The target is a MarR family transcriptional regulator from Haloferax.

Target sequence: MTPEQGGHTPLSPRAKQAFEHLQPIIDEYESGMPVTDARQQLQSADQDPDAVDELLNKGYLYEVEGRVYVT

Starting nanobody, numbered sequentially along the chain: QVQLQESGGGLVQPGGSLRLSCAASGFTFSDHFMSWVRQAPGEGREWVSVILDFNGRAYYVDSVKGRFTIARDNVKNTLYLLMDSLKSDDTAVYYCAKYSGFRITPENAYWGQGTQVTVSS

This is the structural model for those sequences.
């Protein structure tokens, strides 16, 4: 899976919900969002914090130095 | 078999410049995140720079911003690190790294053999 191919594999319903919640928040960060904060945002919204892992595995997000960015 | 071969290191005076190269083979080069990582004597490995996408977006550790430039040539399957204004603190073995995914972490990296950079007067 390549950077250019990220975000092409369909998301599960819970991961799609999580991405819709997180994307605008991450987009407001200049330097990426700490991955722990992203999980906490989902937990606070009664969503599954483990959805972050699906988003990373499918390339809707990428992680550098403990921070996540929208691909 | 994946191979990463770094070159271009050497001895240089403070303020000098070097260009490091990493020749890659055994995988589809353009399909992967690539980075430069360095290890100073007695220290752990430190990410220097990662090239993030096809448009050349890059992450740099703060200590090298404005002095180092990462670049990739997908025709020659080669990663570069252009180093300017070198300081003694830049002395390290520099490694090229390949990642197979969207987590750019040491556990997910395939490492080259390294090239020594020594900055000394």
């Amino acid at each position: 899976m390549t950077p250019e191919q990220g975000g092409h594999t369909p998301l599960s319903p819970r991961a799609k919900q999580a991405f819709e919640h997180l994307q605008p928040i991450i987009d407001e960060y200049e330097s990426g969002m700490p991955v722990t904060d992203a999980r906490q945002q989902l937990q606070s919204a009664d969503q599954d914090p483990d959805a972050v892992d699906e988003l990373l595995n499918k390339g809707y997000l990428y992680e550098v130095e403990g921070r996540v960015y929208v691909t | 078999q994946v191979q990463l071969q770094e070159s271009g290191g050497g001895l240089v005076q403070p303020g000098g410049s070097l260009r490091l190269s990493c020749a890659a083979s055994g995988f589809t080069f353009s399909d992967h995140f690539m980075s430069w990582v360095r290890q100073a004597p007695g220290e752990g490995r430190e990410w220097v720079s990662v090239i993030l996408d096809f448009n050349g977006r890059a992450y740099y550790v703060d200590s090298v911003k404005g002095r180092f430039t990462i670049a990739r040539d997908n025709v020659k399957n080669t990663l570069y690190l252009l180093m300017d204004s070198l300081k003694s603190d830049d002395t390290a073995v520099y490694y090229c790294a390949k990642y197979s995914g969207f987590r750019i972490t040491p556990e997910n990296a395939y490492w080259g053999q390294g090239t020594q950079v020594t900055v000394s007067s």

All structures and changes in binding described here are computed predictions, not experimental observations.

## Candidate 1

What do L52Y and Y59V in the nanobody's CDR2 do alongside P106Y in CDR3?

Result: A large predicted gain. Position 52 trades contact with target Y62 for P3 and T71, and hydrogen-bonds to the P3 backbone. Position 59 shifts from target V64 to Y69, while binder V50 picks up V64. Y106 adds packing and a backbone hydrogen bond with target E65, plausibly because replacing proline frees a backbone NH. All three mutations carry forward as the running best.

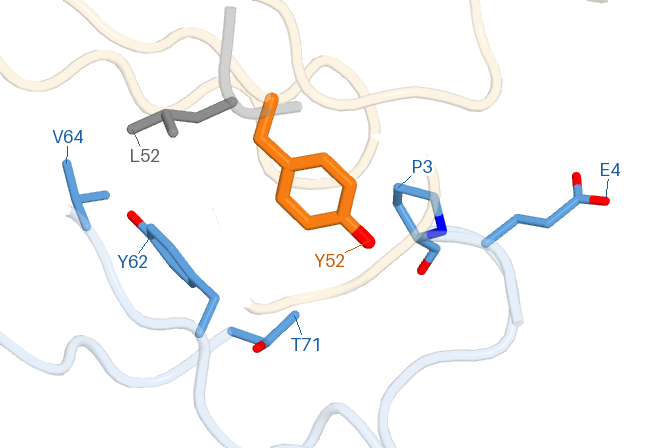
L52Y near target P3, Y62 and T71, with the old side chain gray, the new one orange and target residues blue. The close-ups each come from a single predicted structure, whose polar contacts are dashed; the description keeps to bonds found in a majority of the models.

## Candidate 2

How does the running best respond to R57W in CDR2 with F102M and T105H in CDR3?

Result: The modelled interaction gets much weaker, and the binder cannot be placed reliably. Beforehand, F102 nestles among target M1, P3, G6, G59 and Y62, R57 hydrogen-bonds to the target V70 backbone, and T105 only grazes the surface. Losing the well-surrounded ring is a likely contributor.

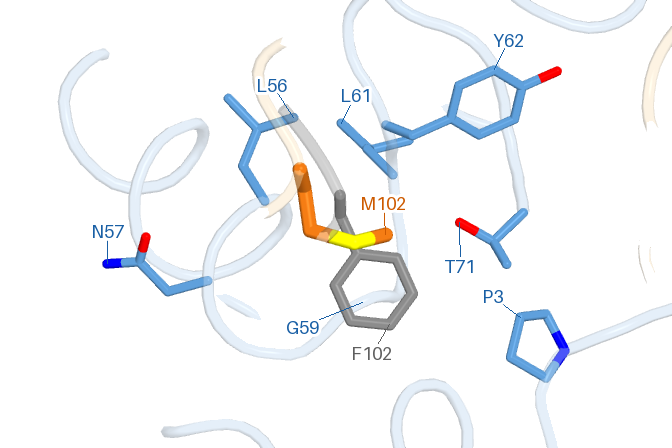
F102M beside target P3, G59 and Y62.

## Candidate 3

What follows from D31Q in CDR1, D53P in CDR2 and T105R in CDR3?

Result: A predicted gain. Q31 removes a negative charge near target E4, and P53 meets target P3 where aspartate had no lasting contact. R105 forms a salt bridge with target E63, although binder Y52 loses its packing against P3. A better charge match to this acidic surface may explain the gain. All three join the running best.

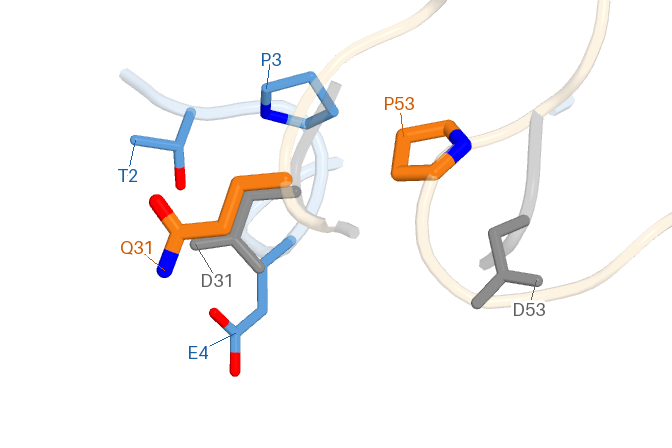
D31Q and D53P with target T2, P3 and E4.

## Candidate 4

What happens with P53M and R57N in CDR2 plus R103T in CDR3?

Result: The predicted loss is large. M53 lets go of target P3, and N57 loses arginine's hydrogen bonds to the backbone of target V70 and T71. R103 lies against target L56 and hydrogen-bonds to target N57, whereas threonine, probably too short for either, just brushes E63.

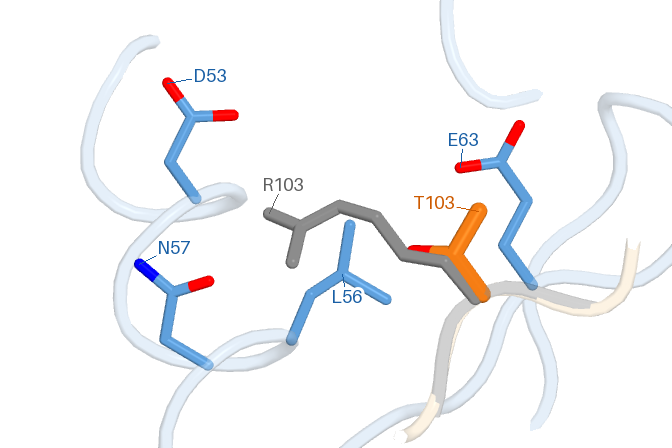
R103T near target L56, N57 and E63.

## Candidate 5

What is the effect of trimming CDR3 with F102A and I104V?

Result: A much weaker modelled interaction, with no dependable pose. In the running best, F102 and I104 pair backbone to backbone with the target strand at E63, and I104 rests against target V64. Smaller side chains may leave that pairing poorly supported.

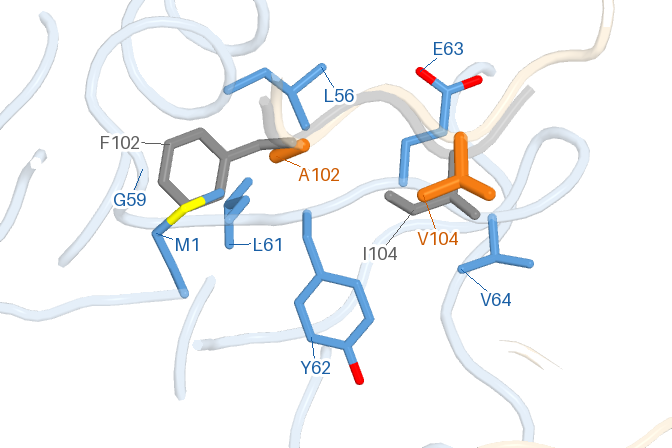
F102A and I104V along target Y62, E63 and V64.

## Candidate 6

How do F102G and R105T in CDR3 fare?

Result: They bring a large predicted loss and leave the binder's position uncertain. Glycine removes the ring and probably loosens the loop, while neutral threonine cannot reproduce the salt bridge to target E63.

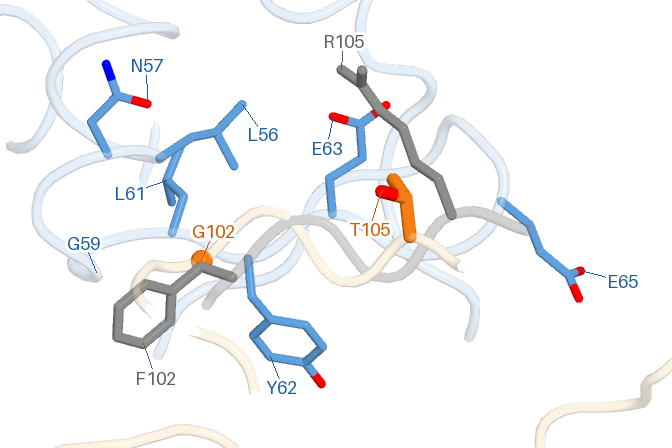
F102G and R105T near target G59, Y62 and E63.

## Candidate 7

What comes of F33N in CDR1 with F102L and Y106P in CDR3?

Result: The modelled interaction weakens sharply, and no trustworthy pose emerges. Both replaced phenylalanines touch target P3 and Y62, so that patch loses its aromatic cover. Proline's lack of an NH may also break the backbone hydrogen bond from position 106 to target E65.

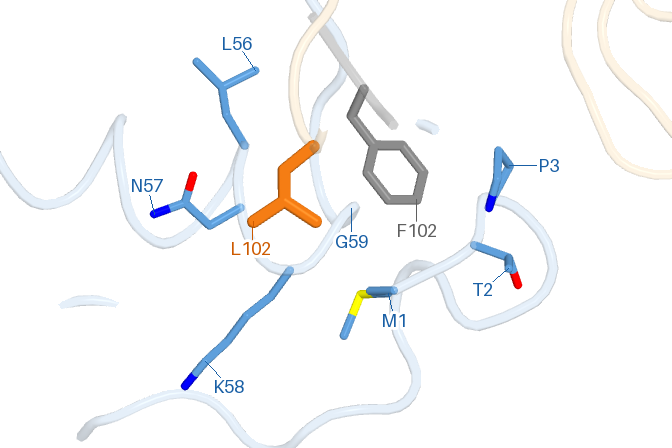
F102L overlaid on the earlier design's pose, near target M1, P3 and G59.

## Candidate 8

What if CDR3 takes F102G, R105S and Y106L?

Result: A large predicted loss, with the new contacts unresolved. The ring against target Y62, the charge facing target E63 and the ring over target E65 all disappear together, so their shares cannot be separated.

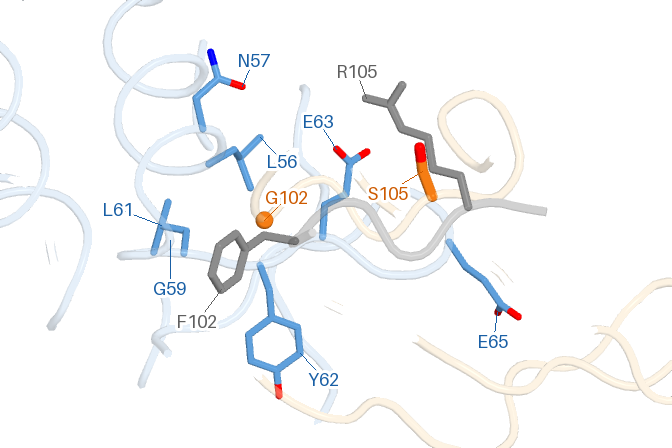
F102G and R105S beside target Y62, E63 and E65.

## Candidate 9

How does F54Y in CDR2 combine with F102L and R103Y in CDR3?

Result: The modelled interaction is far weaker, and the pose is unreliable. Leucine may fit the F102 site less well than a flat ring, and tyrosine lacks arginine's flexible reach toward target N57. The effect of adding a hydroxyl to F54, which contacts target E4, is unclear.

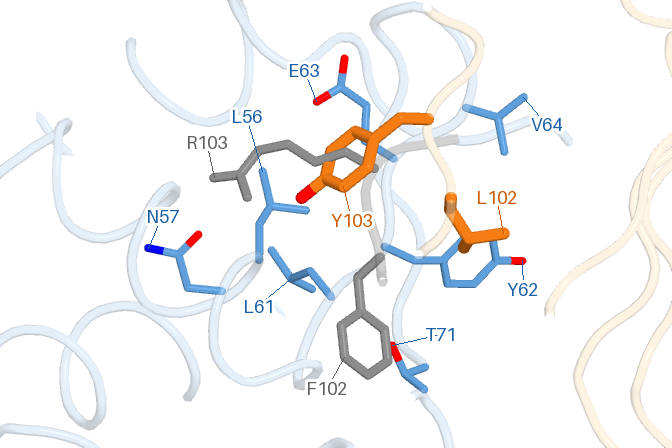
F102L and R103Y overlaid on the earlier design's pose, near target L56, N57 and Y62.

## Candidate 10

What happens when CDR3 gains one hydroxyl and sheds another through F102Y and Y106F?

Result: A predicted loss. Y102 hydrogen-bonds to the backbone of target T2, P3 and G6 but gives up packing with M1 and T2. F106 keeps tyrosine's contacts with target E65. This suggests the cost lies at 102, where the new bonds may not repay stripping water from a hydroxyl.

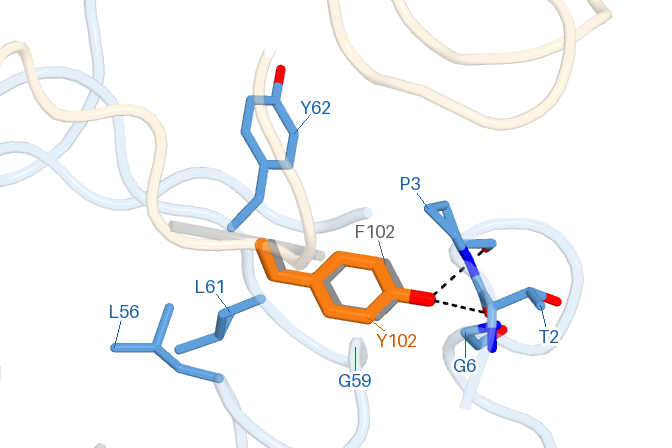
F102Y among target T2, P3, G6 and Y62.

## Candidate 11

What do Q31W in CDR1 and R103H in CDR3 change?

Result: The modelled interaction gets weaker. W31 leans on target T2 and P3, which glutamine only skims, but binder F33 and F102 lose P3, perhaps crowded away. H103 retains target L56 without the hydrogen bond to N57.

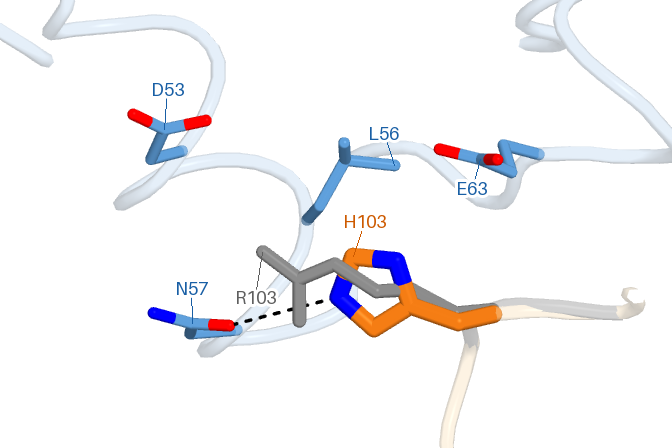
R103H beside target L56 and N57.

## Candidate 12

How do Y52L and V59I in CDR2 affect the interface?

Result: The modelled interaction gets stronger. Leucine, the starting residue at 52, keeps contact with target Y62 and T71 while dropping tyrosine's hydrogen bonds. The longer I59 spans target V64 as well as Y69, and binder Q31 now engages target E4. Nonpolar fit may matter more here than the lost bonds. Both mutations enter the running best.

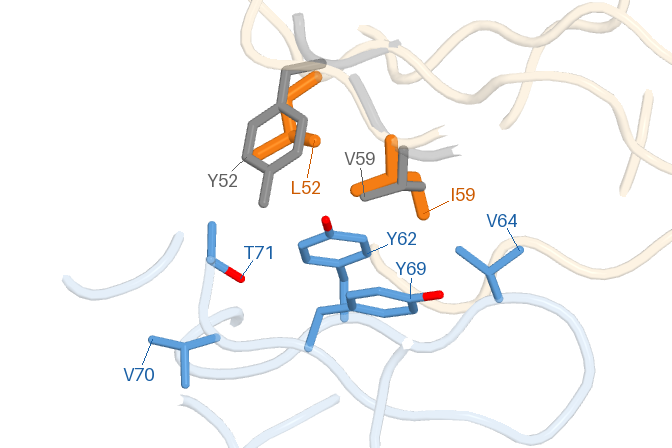
Y52L and V59I with target Y62, V64, Y69 and T71.

## Candidate 13

What is the outcome of G101Y and R103L in CDR3?

Result: A large predicted loss, without a settled pose. G101 lies at the edge of contact with target P3 and may have no room for a ring. Leucine's side chain cannot supply R103's hydrogen bond to target N57.

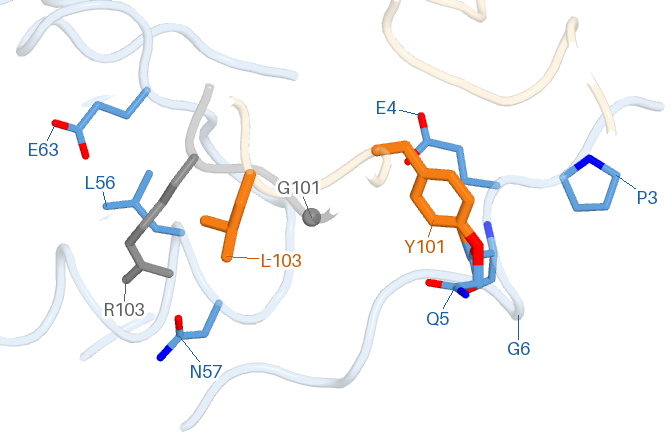
R103L and G101Y near target P3, L56 and N57.

## Candidate 14

Where does V50M in CDR2 lead when joined by F102Y and R105H in CDR3?

Result: To a much weaker modelled interaction. M50 still meets target V64, but Y102 exchanges packing with target M1, T2 and P3 for hydrogen bonds to the E4 and G6 backbone. H105 replaces the salt bridge to target E63 with a hydrogen bond and packing. Binder E107 also ends up near target E65, probably adding repulsion.

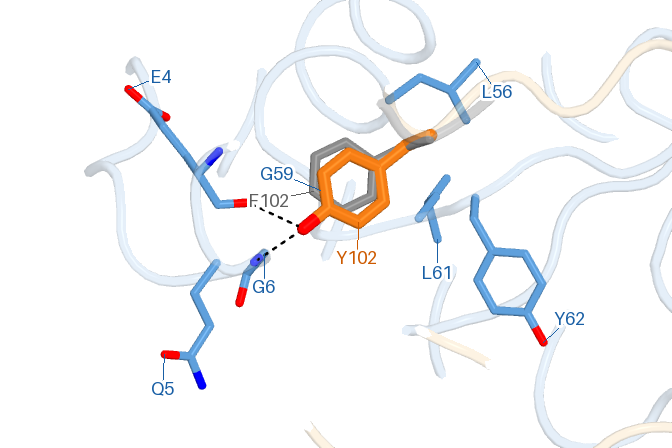
F102Y near target E4, G6, G59 and Y62.

## Candidate 15

What about Q31R in CDR1, F54V in CDR2 and I104R in CDR3?

Result: The predicted loss is large, and the binder's placement is unclear. Q31 and F54 both contact target E4 in the running best, while I104 sits against target E63 and V64. Despite the nearby acids, arginine may be a poor partner for nonpolar V64.

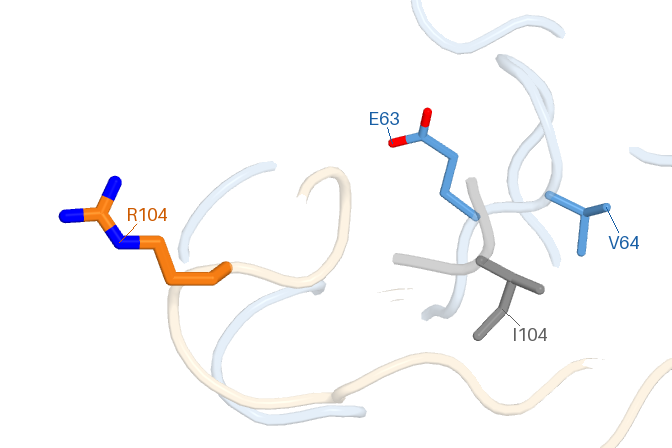
I104R overlaid on the earlier design's pose, beside target E63 and V64.

## Candidate 16

How does CDR3 respond to F102I, R105K and Y106H?

Result: The modelled interaction weakens greatly. I102 keeps the backbone pairing and touches target L56 and Y62, but misses M1, T2, P3, G6 and G59. H106 hardly reaches target E65, and binder R103 loses its bond to target N57. K105 preserves the salt bridge, making the other mutations likelier causes.

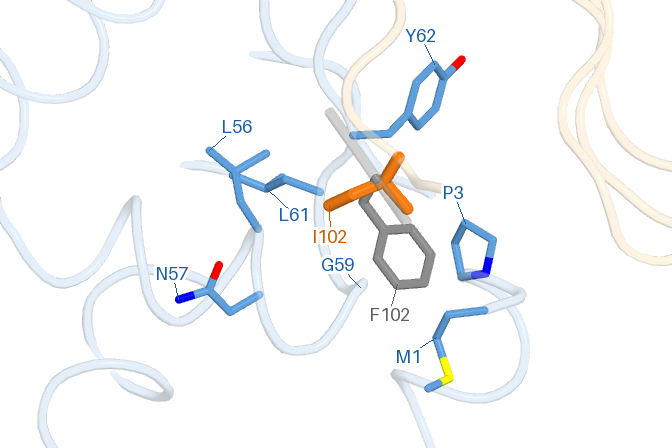
F102I among target P3, L56, G59 and Y62.

## Candidate 17

What do the adjacent CDR3 mutations G101L, F102I and R103H do?

Result: A large predicted loss, with no reliable arrangement of the complex. Added bulk at 101 may distort the loop just as it loses the ring against target P3 and Y62 and the arginine that reaches target N57.

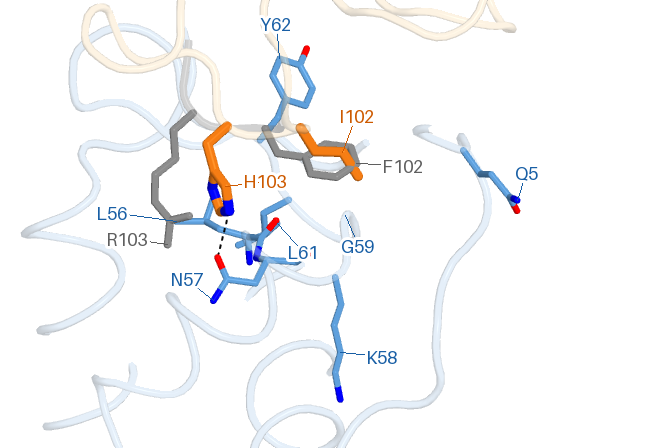
F102I and R103H near target L56, N57 and Y62.

## What the predictions favor

Candidate 12 is the best overall, with a large predicted gain over the start and a confidently modelled interface. Its net mutations are D31Q, D53P, Y59I, T105R and P106Y.

Final sequence: QVQLQESGGGLVQPGGSLRLSCAASGFTFSQHFMSWVRQAPGEGREWVSVILPFNGRAIYVDSVKGRFTIARDNVKNTLYLLMDSLKSDDTAVYYCAKYSGFRIRYENAYWGQGTQVTVSS

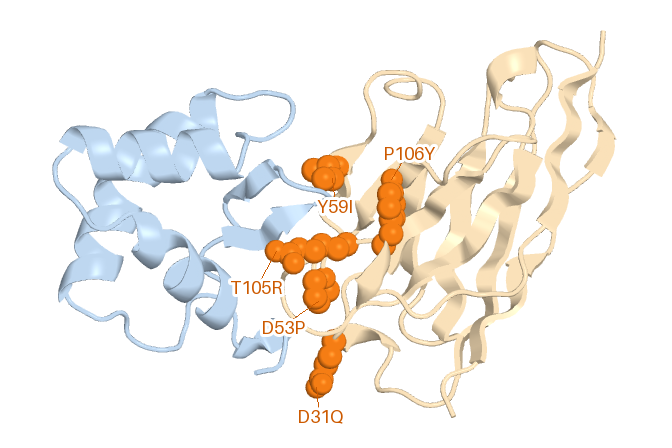
The final complex, with the target pale blue, the binder pale orange and side chains that differ from the start as orange spheres.

Every candidate combines mutations, so preferences at single positions are inferences. CDR3 appears to carry the interface, with backbone hydrogen bonds from 102, 104 and 106 to target E63 and E65. The predictions favor phenylalanine at 102, between the target's N-terminus and Y62, and arginine at 103, against target L56 and N57. Every candidate replacing either shows a predicted loss. They also favor nonpolar isoleucine at 104, a positive charge at 105 for target E63, and tyrosine at 106.

Around this core, the favored design covers target P3 with F33 and P53, and target Y62, V64 and Y69 with aliphatic side chains at 50, 52 and 59. Neutral Q31 and F54 face target E4, while R57 reaches the target V70 backbone.

The predictions argue against acidic side chains near target E4 or E65, bulk at 101, a smaller side chain or an added hydroxyl at 102, arginine at 104 and proline at 106.